# Improving an Antibody Fv Against Small Ribosomal Subunit Protein bS18

The target is small ribosomal subunit protein bS18, from bacteria.

Target sequence: MRLRPGAQRKPSYLEEHRIDYIDYKDVKLLQRFLTPQGKILPRRLTRLTNIQQRQLTRAVKKARHLAMIPYHTDAEAY

Starting antibody Fv, with each chain numbered sequentially: VH: EVQLVESGGGLVQPGGSLRLSCAASGFTFSSYYMNWVRQAPGKGLEWVANISPGGGFTYYVDSVRGRFTISRDNAKNSLYLQMNSLRAEDTAVYYCAREQDSNYRGTYNLIEYWGQGTLVTVSS VL: DIQMTQSPSTLSASVGDRVTITCRASQSIGLGLAWYQQKPRKAPKLLIYKASTLESGVPSRFSGSGSGTEFTLTISSLQPDDFATYYCQQEKLIDITFGGGTKVEIK

This is the structural model for those sequences.
């Protein structure tokens, strides 16, 4: 296979692990996309599509609402 | 007291299969994330696989994805690792490992308790 | 994934020495770091989690510090029971990774 200069993008975590959707019940997956303070990482860092980033946001908010992950943590607690 | 007892290790030829078991006692098994961690002779620790308390979510290190399957039977307090298409580089002591109860939805991936391990040797 | 680089790989010391082992993460893991002790032919034993919290039953001569990408394990006065291999582990991501280990040997 021939690599073209500048054509290859680093795959997202979902692509590397062949994950089809972001499930709010999979707390460890969600935590992969959070800062140490518990904030959702920006899209440039998640490398998710717009649709996937919206799925992530909804899943994280639902998990927070159900008390499956915290809204806020002390700095560096994660 | 927490006890994890691995079994099922042995000598197997390349391309073969082996199923590891881990009998758990002394805690509510169904409430904990479980892991397999391996250590090649004279080498460091390598995480292999993780399974959620209910069994619905599994994760694997890249080198074993598609060949190994982690599973659990919560009624039997047992963790399993089905190993297929074994290679020489899979030779290691395999540890059954329980994570710490993070109290707040698994916010840590901390291994707190380890079994004593079972040796898998993949050799011609 | 997060690569953990541990140094030194081997360390020679005498009983009573202060021993310091370092661990570097390839990206920030906050306080999400654990330290393990492993003796020959034995399973690892958890010493420290969240960078600096001692596991129950671990002697107070063990301490951990650091955050972000740089972490240390310190043994304030090495005892005969402390000659072992030590591993760090990042505990932030589900893709658990360990450092390469530091073998502490008798001088």
């Amino acid at each position: 296979m021939r690599l073209r200069p500048g054509a290859q993008r680093k795959p997202s975590y979902l692509e590397e692990h062949r994950i089809d959707y972001i499930d709010y019940k999979d707390v460890k997956l969600l935590q992969r996309f959070l800062t140490p303070q518990g904030k959702i990482l920006p899209r440039r860092l998640t490398r998710l599509t717009n649709i996937q980033q919206r799925q992530l946001t909804r899943a994280v908010k639902k998990a927070r609402h159900l008390a499956m992950i915290p809204y806020h943590t002390d700095a560096e607690a994660y | 007291e927490v006890q994890l007892v691995e079994s099922g290790g042995g000598l197997v030829q390349p391309g073969g299969s082996l199923r590891l078991s881990c009998a758990a006692s002394g805690f509510t098994f169904s409430s904990y994330y479980m892991n397999w961690v391996r250590q090649a002779p004279g080498k460091g620790l390598e995480w292999v696989a993780n399974i959620s308390p209910g069994g619905g979510f599994t994760y694997y290190v890249d080198s074993v994805r598609g060949r190994f399957t982690i599973s659990r039977d919560n009624a039997k307090n047992s963790l399993y690792l089905q190993m297929n298409s074994l290679r020489a580089e899979d030779t290691a002591v395999y540890y059954c490992a329980r994570e710490q109860d993070s109290n707040y939805r698994g916010t840590y991936n901390l291994i707190e308790y380890w079994g004593q391990g079972t040796l898998v040797t993949v050799s011609s | 994934d997060i690569q953990m680089t541990q140094s030194p790989s081997t360390l020679s010391a005498s009983v009573g020495d202060r021993v310091t082992i370092t661990c570097r993460a390839s990206q920030s893991i906050g306080l999400g770091l654990a330290w393990y002790q492993q003796k020959p032919r034995k399973a690892p034993k958890l010493l420290i989690y969240k960078a600096s919290t001692l596991e129950s039953g671990v002697p107070s001569r063990f301490s951990g510090s650091g955050s972000g990408t740089e972490f240390t394990l310190t043994i304030s006065s090495l005892q005969p029971d402390d000659f072992a291999t030590y591993y760090c582990q990042q505990e932030k991501l589900i893709d658990i990774t360990f450092g390469g280990g530091t073998k502490v040997e008798i001088k």

Every structure and every binding outcome below is computed by a model; none is measured.

## VH Gly106Ile / VL Gly32Tyr

**Problem.** The starting design is the first incumbent. A candidate replaces two glycines, VH Gly106 in CDR-H3 with isoleucine and VL Gly32 in CDR-L1 with tyrosine. Do the added side chains change predicted binding?

**Solution.** Predicted affinity is essentially unchanged, and the incumbent stays as it was. VH Gly106 has no lasting contact with the target, and Ile106 only grazes target Pro70. VL Gly32 lightly touches target Tyr78, whereas Tyr32 makes slight contact with Pro36, Pro70 and Thr73. The modelled pose also shifts: VH Tyr59 now rests against Lys28 and VH Tyr108 against Leu34, while VL Leu93 leaves Arg32 and VL Asp95 loses its hydrogen bond to Tyr13. The gains and losses may offset each other, though the pair cannot be separated.

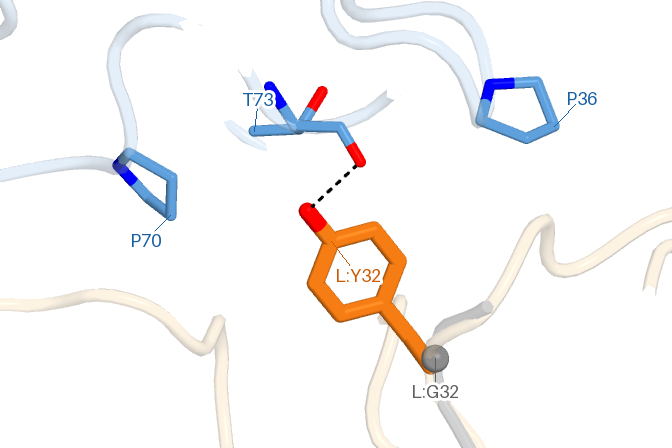
Close-up of VL Gly32Tyr near target Pro36, Pro70 and Thr73, with the old side chain in gray, the new one in orange and the target's residues in blue. Here and below, any dashes link polar atoms that lie close in one sampled model; the discussion ignores those that don't recur across predictions.

## VL Ile94Asp

**Problem.** VL Ile94 sits in CDR-L3. The next candidate exchanges this nonpolar side chain for a negatively charged aspartate. Is the mutation favorable?

**Solution.** It is computed to be unfavorable, by a plain margin, so Ile94 remains. In the incumbent, Ile94 lies against target Lys28. The model offers no reliable placement for Asp94, so its new contacts are unknown. A negative charge might seem a natural partner for lysine, but the prediction does not bear that out; losing the nonpolar contact is a likely cost.

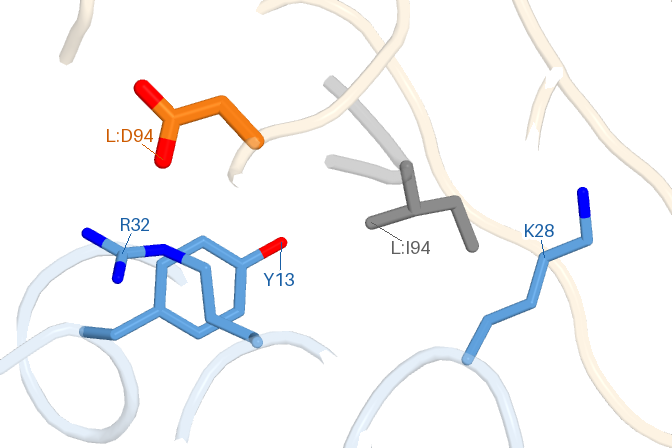
Close-up of VL Ile94Asp near target Tyr13, Lys28 and Arg32.

## VH Tyr59Leu

**Problem.** VH Tyr59 belongs to CDR-H2. A candidate puts leucine there, keeping a nonpolar side chain but removing the ring and its hydroxyl. How does it compare with the incumbent?

**Solution.** The candidate comes out clearly behind in the prediction and is set aside. Tyr59 both hydrogen-bonds to target Asp26 and lies against it. Leu59 has no dependable modelled position. Leucine's side chain cannot form a hydrogen bond, which probably accounts for part of the loss beside an acidic residue.

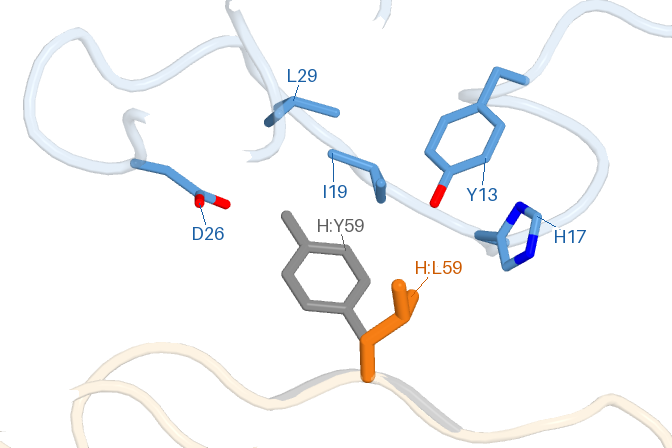
Close-up of VH Tyr59Leu near target Tyr13, His17, Ile19, Asp26 and Leu29.

## VL Asp95Pro

**Problem.** VL Asp95 is in CDR-L3, next to the Ile94 position already examined. Here proline replaces the acidic side chain. What does the model predict?

**Solution.** The candidate is predicted to bind more tightly, by a plain margin, and becomes the incumbent. This is not obvious from the site itself: Asp95 hydrogen-bonds to target Tyr13, while Pro95 merely brushes Arg32. Elsewhere, VH Asn50 and VH Tyr59 gain contact with Lys28, and VH Tyr104 settles against Met68, although VH Asn109 no longer rests on Lys28. Those distant gains may explain the improvement; the contacts at position 95 do not.

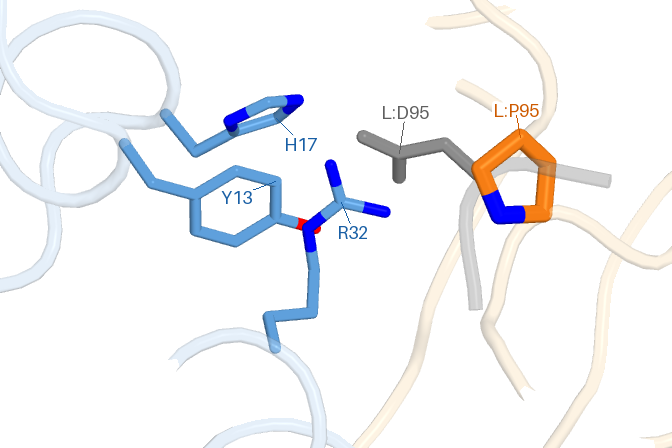
Close-up of VL Asp95Pro near target Tyr13, His17 and Arg32.

## VH Tyr104Arg/Arg105Gly

**Problem.** With VL Pro95 in place, attention turns to two neighbors in CDR-H3. VH Tyr104 becomes arginine and VH Arg105 becomes glycine. Does the interface tolerate the double mutation?

**Solution.** The pair is expected to hurt binding badly, and the incumbent is kept. Tyr104 covers a largely nonpolar stretch of target, Ala67, Met68, Ile69 and Pro70, while Arg105 makes slight contact with Val27 and Met68. Neither replacement is placed with confidence. Exchanging an aromatic ring for a charge on a nonpolar patch is a plausible cause, but the two changes came together, so neither can be blamed alone.

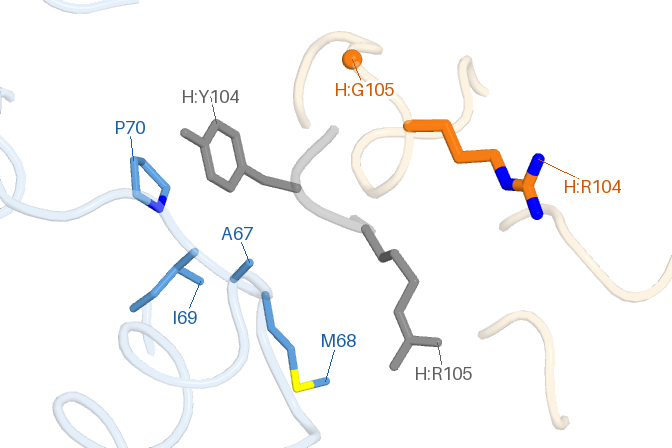
Close-up of VH Tyr104Arg/Arg105Gly near target Ala67, Met68, Ile69 and Pro70.

## VL Gly32Met

**Problem.** VL Gly32 in CDR-L1 is revisited, this time with methionine, a long and flexible nonpolar side chain. Does it earn a place?

**Solution.** No real difference is predicted, so glycine stays. Gly32 just reaches target Tyr78, and Met32 lies against Pro36 instead. The pose shifts again. VH Asn103 gains contact with Ala67, VH Tyr108 with Gln31, and VH Asn109 a hydrogen bond to Gln31; in exchange, VH Asn50 leaves Lys28 and VH Tyr104 leaves Met68 and Ile69. The new nonpolar contact is probably offset by losses elsewhere.

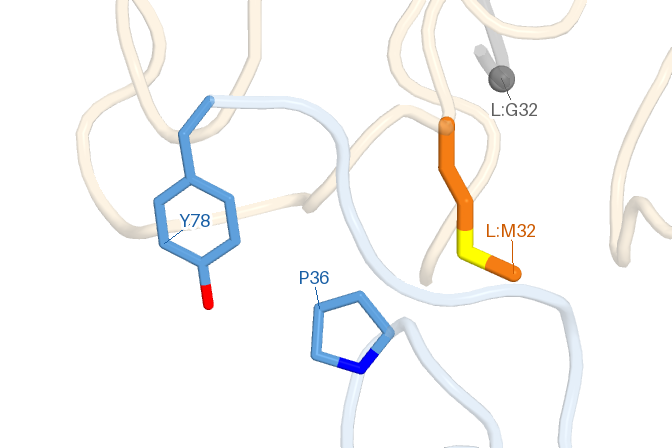
Close-up of VL Gly32Met near target Pro36 and Tyr78.

## VH Tyr108Leu

**Problem.** VH Tyr108 is another CDR-H3 tyrosine. A candidate trims it to leucine, nonpolar but smaller and without a ring. What happens to predicted affinity?

**Solution.** Predicted affinity decreases sharply, and Tyr108 is retained. In the incumbent it lies against target Tyr78. The model cannot settle on a position for Leu108, so no replacement contact can be claimed. The lost size and aromatic surface are the likeliest reason.

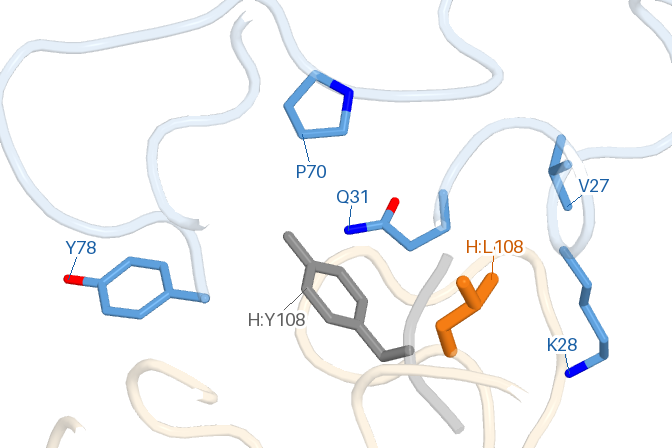
Close-up of VH Tyr108Leu near target Val27, Lys28, Gln31, Pro70 and Tyr78.

## VL Lys92Tyr/Ile94Val

**Problem.** Two CDR-L3 residues change together: VL Lys92 becomes tyrosine, trading charge for an aromatic ring, and VL Ile94 becomes valine, a slightly smaller nonpolar residue. Is the combination an advance on the incumbent?

**Solution.** The combination comes out plainly ahead in the prediction and becomes the incumbent. Lys92 hydrogen-bonds to the backbone of target Pro36 and Tyr78 and lies against Tyr78. Tyr92 instead hydrogen-bonds to the backbone of Leu34 and covers Leu34, Thr35 and Pro36. Val94 keeps what Ile94 had, contact with Lys28 and a hydrogen bond from its own backbone to Arg32.

The pose shifts too. VH Asn103 gains a hydrogen bond to the backbone of Ala67 and contact with Pro70, and VH Tyr108 reaches Gln31, while VH Asn50 leaves Lys28 and VH Tyr104 leaves Met68 and Ile69. Tyrosine's broad ring probably suits the leucine and proline, but no candidate separates the two mutations.

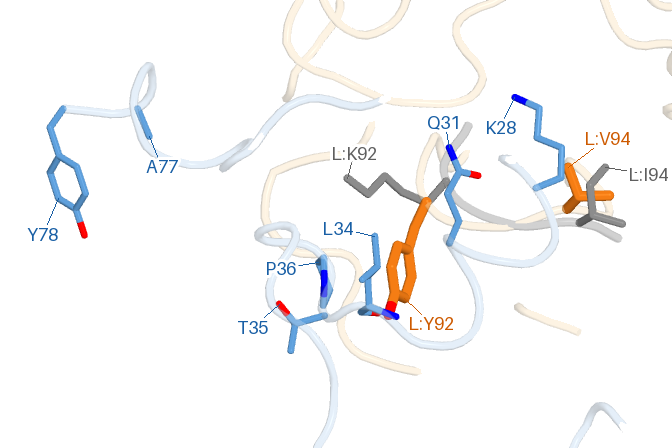
Close-up of VL Lys92Tyr/Ile94Val near target Lys28, Gln31, Leu34, Thr35, Pro36, Ala77 and Tyr78.

## VH Phe57Leu/Tyr59Phe

**Problem.** The incumbent now carries VL Tyr92, Val94 and Pro95. In CDR-H2, a candidate turns VH Phe57 into leucine and VH Tyr59 into phenylalanine, so one position loses its ring and the other its hydroxyl. How much do those features matter?

**Solution.** Together they matter a great deal: the candidate is predicted to bind far more weakly and is dropped. Phe57 spans target Asp23, Lys25 and Asp26, but Leu57 meets only Asp26. Tyr59 hydrogen-bonds to Asp26 and to the backbone of Leu29 while lying against Asp26 and Lys28; Phe59 has only a slight contact with Tyr13. Phenylalanine has no hydroxyl to replace those hydrogen bonds, a likely contributor, though the share due to each mutation is unknown.

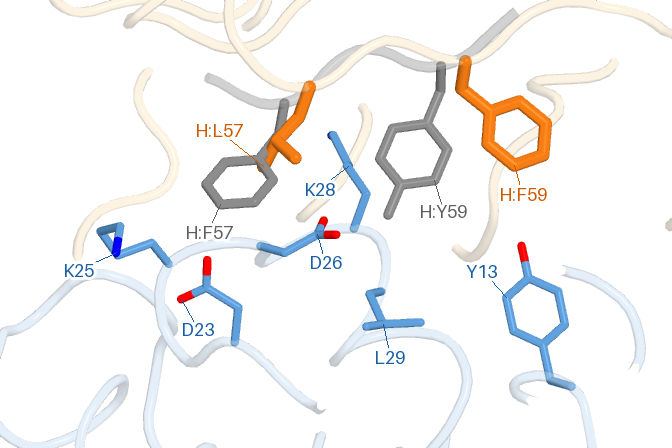
Close-up of VH Phe57Leu/Tyr59Phe near target Tyr13, Asp23, Lys25, Asp26, Lys28 and Leu29.

## VH Tyr108Gln / VL Leu93Asn

**Problem.** This candidate makes two positions more polar. VH Tyr108 in CDR-H3 becomes glutamine, and VL Leu93 in CDR-L3 becomes asparagine. Can polar side chains do the same work?

**Solution.** The model expects a large loss of affinity, leaving the incumbent unchanged. Tyr108 now lies against target Gln31 and Pro70, and Leu93 against Gln31 and Arg32. Neither new side chain has a trustworthy placement. Both mutations remove nonpolar surface, which probably hurts, but their effects cannot be told apart.

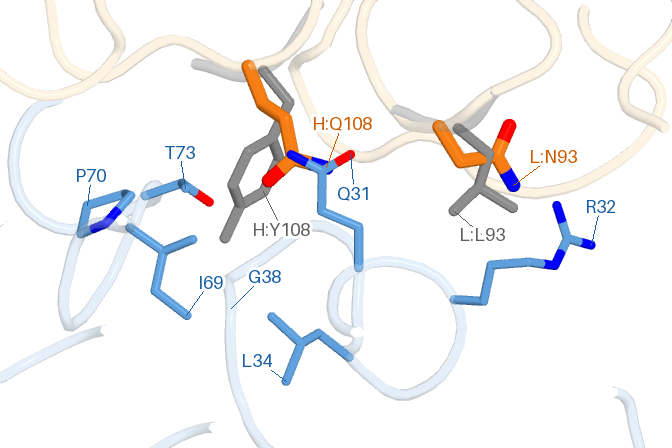
Close-up of VH Tyr108Gln / VL Leu93Asn near target Gln31, Arg32, Leu34, Gly38, Ile69, Pro70 and Thr73.

## VH Phe57Tyr

**Problem.** VH Phe57 in CDR-H2 is tested alone with tyrosine, which keeps the ring and adds a hydroxyl. Does the extra polar group help?

**Solution.** The prediction is a near tie, so phenylalanine stays. Tyr57 hydrogen-bonds to target Asp23 and still lies against Lys25 and Asp26, much the same surface that Phe57 covers. Keeping the aromatic ring probably preserves binding, while the added hydrogen bond brings no clear predicted benefit.

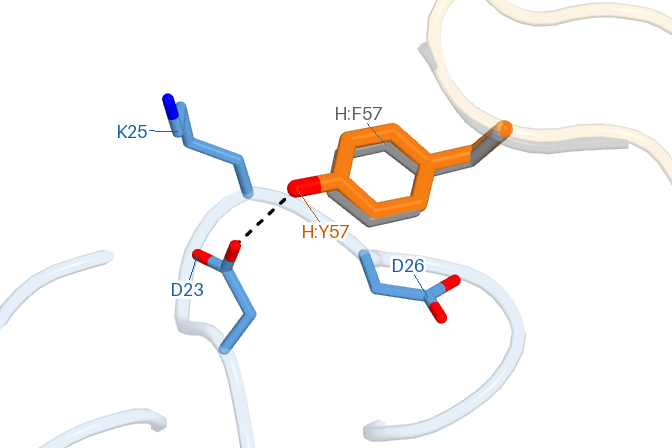
Close-up of VH Phe57Tyr near target Asp23, Lys25 and Asp26.

## VH Phe57Gln / VL Ile29Asp

**Problem.** Another candidate gives VH Phe57 a polar, ringless glutamine and also changes VL Ile29, in CDR-L1, to aspartate. Where does this leave the design?

**Solution.** It falls far behind the incumbent in the prediction and is rejected. Phe57 contacts target Asp23, Lys25 and Asp26, whereas Ile29 only skims Pro36. Neither replacement can be positioned reliably. Losing the ring at 57 is a reasonable suspect because that residue has the larger contact, yet the aspartate may contribute as well.

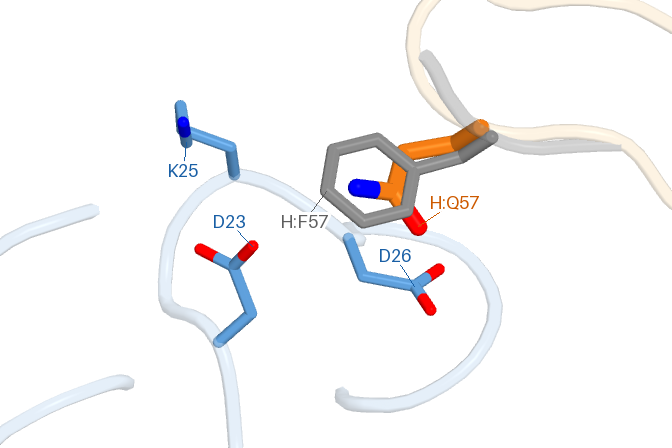
Close-up of VH Phe57Gln near target Asp23, Lys25 and Asp26.

## VL Val94Lys

**Problem.** Position 94 in CDR-L3 now holds valine. A candidate installs lysine, long and positively charged. Is this a better fit than the small nonpolar residue?

**Solution.** The mutation is computed to be strongly unfavorable, and valine stays. Val94 lies against target Lys28, and its backbone hydrogen-bonds to Arg32. Lys94 has no confident placement. Putting a positive charge near two positively charged target residues probably hurts; since aspartate also fared worse here, losing the nonpolar contact may matter too.

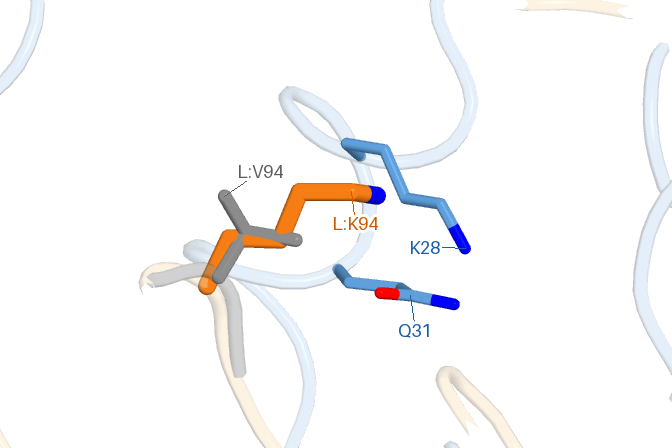
Close-up of VL Val94Lys near target Lys28 and Gln31.

## VH Thr107Leu

**Problem.** VH Thr107 lies in CDR-H3, just before the important-looking Tyr108. Leucine makes it larger and nonpolar. Does the model respond?

**Solution.** Hardly at all: predicted affinity stays level, and threonine is kept. Neither Thr107 nor Leu107 holds a lasting target contact. Around them, VH Asn109 gains contact with Lys28, but VH Asn103 loses its hydrogen bond to the backbone of Ala67 and its contact with Pro70. With no direct role at 107, a small effect is unsurprising.

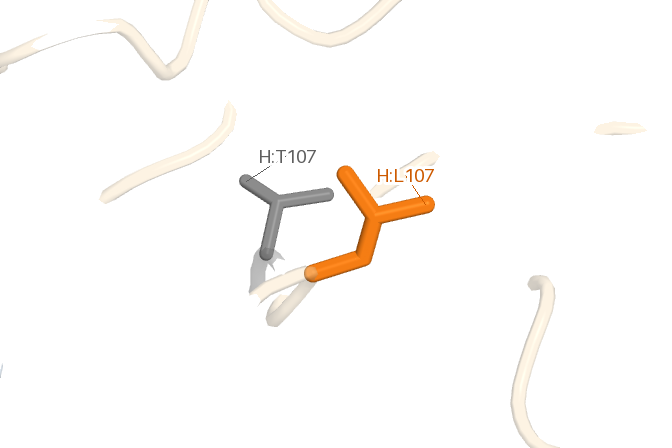
Close-up of VH Thr107Leu, with no target residue close enough to be drawn.

## VH Asn50Tyr/Tyr108Phe

**Problem.** A candidate enlarges VH Asn50 in CDR-H2 to tyrosine and removes the hydroxyl from VH Tyr108 in CDR-H3 by making it phenylalanine. Does this pair improve on the incumbent?

**Solution.** The pair is predicted to bind more weakly, by a plain margin, and is not adopted. Locally, contacts seem to grow: Asn50 only grazes target Lys28 while Tyr50 lies firmly against it, and Phe108 adds Val27 and Ile69 to the Gln31 and Pro70 that Tyr108 already meets. However, VH Tyr59 loses its hydrogen bond to Asp26 and its contacts with Asp26 and Lys28. That loss may outweigh the gains, and the mutation responsible cannot be identified.

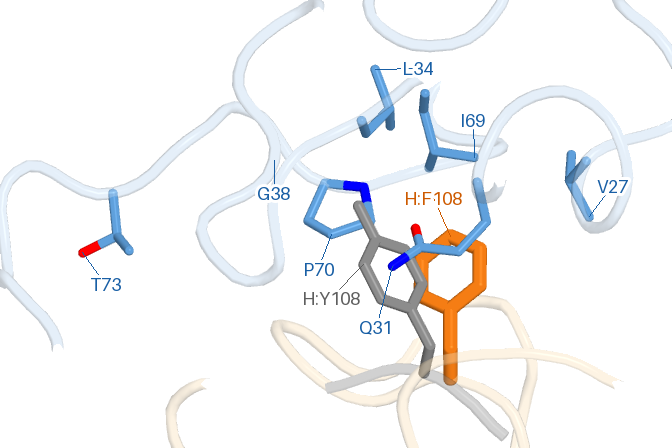
Close-up of VH Tyr108Phe near target Val27, Gln31, Leu34, Gly38, Ile69, Pro70 and Thr73.

## VL Pro95Asp

**Problem.** VL Pro95 in CDR-L3 is returned to aspartate, now alongside Tyr92 and Val94. Does proline still matter in this setting?

**Solution.** It appears to: restoring aspartate is expected to hurt severely, so proline remains. Pro95 has no lasting target contact in the incumbent, and Asp95 cannot be placed with confidence. The result agrees with the earlier exchange at this position, but the contacts do not explain the preference.

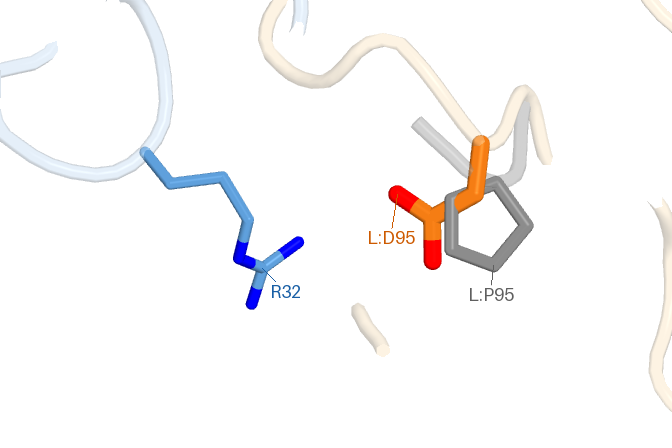
Close-up of VL Pro95Asp near target Arg32.

## The resulting design

The overall best is the incumbent carrying VL Lys92Tyr, Ile94Val and Asp95Pro, with VH unchanged. It is predicted to bind far more tightly than the starting design, and the model is moderately confident in its interface.

Final design: VH: EVQLVESGGGLVQPGGSLRLSCAASGFTFSSYYMNWVRQAPGKGLEWVANISPGGGFTYYVDSVRGRFTISRDNAKNSLYLQMNSLRAEDTAVYYCAREQDSNYRGTYNLIEYWGQGTLVTVSS VL: DIQMTQSPSTLSASVGDRVTITCRASQSIGLGLAWYQQKPRKAPKLLIYKASTLESGVPSRFSGSGSGTEFTLTISSLQPDDFATYYCQQEYLVPITFGGGTKVEIK

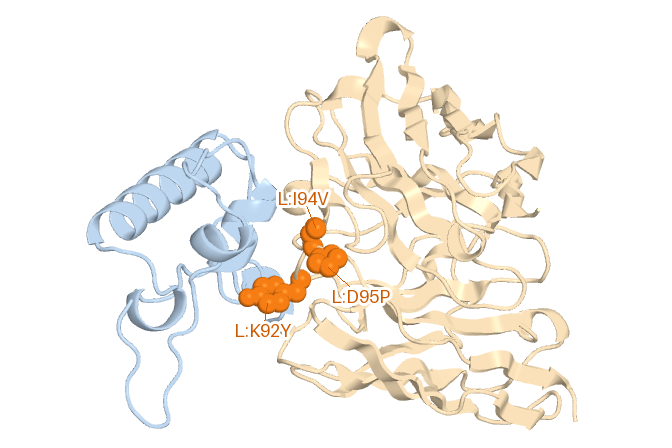
The whole final complex, with the target in pale blue, the binder in pale orange and the side chains that differ from the start as orange spheres.

## What this target wants from a binder

The predictions favor aromatic side chains in CDR-H2. At VH 57, phenylalanine and tyrosine perform alike across target Asp23, Lys25 and Asp26, while candidates with leucine or glutamine fare much worse, each alongside a second mutation. At VH 59, tyrosine is favored for combining contact with hydrogen bonding at Asp26; leucine alone weakens predicted binding.

In CDR-H3, VH 108 favors tyrosine near Gln31 and Pro70. Leucine alone is costly there, whereas the evidence against glutamine and phenylalanine comes from paired mutations. The Tyr104/Arg105 pair is also best left alone, with its individual roles unresolved. VH Glu99 forms a modelled salt bridge with Lys28 but is never varied.

In CDR-L3, VL 94 favors a small or medium nonpolar residue against Lys28; either charge is predicted to hurt. Tyrosine at VL 92 suits the Leu34 to Pro36 stretch in the model, though its benefit arrives together with Val94. Leucine at VL 93 looks worth keeping, on paired evidence only. Proline at VL 95 is favored over aspartate in both settings, for reasons the contacts leave open.

VL 32, VH 106 and VH 107 offer little predicted return from larger side chains. Above all, the predictions advise against giving up aromatic rings at VH 57 and 108, the hydroxyl-bearing ring at VH 59, or the nonpolar character of VL 94.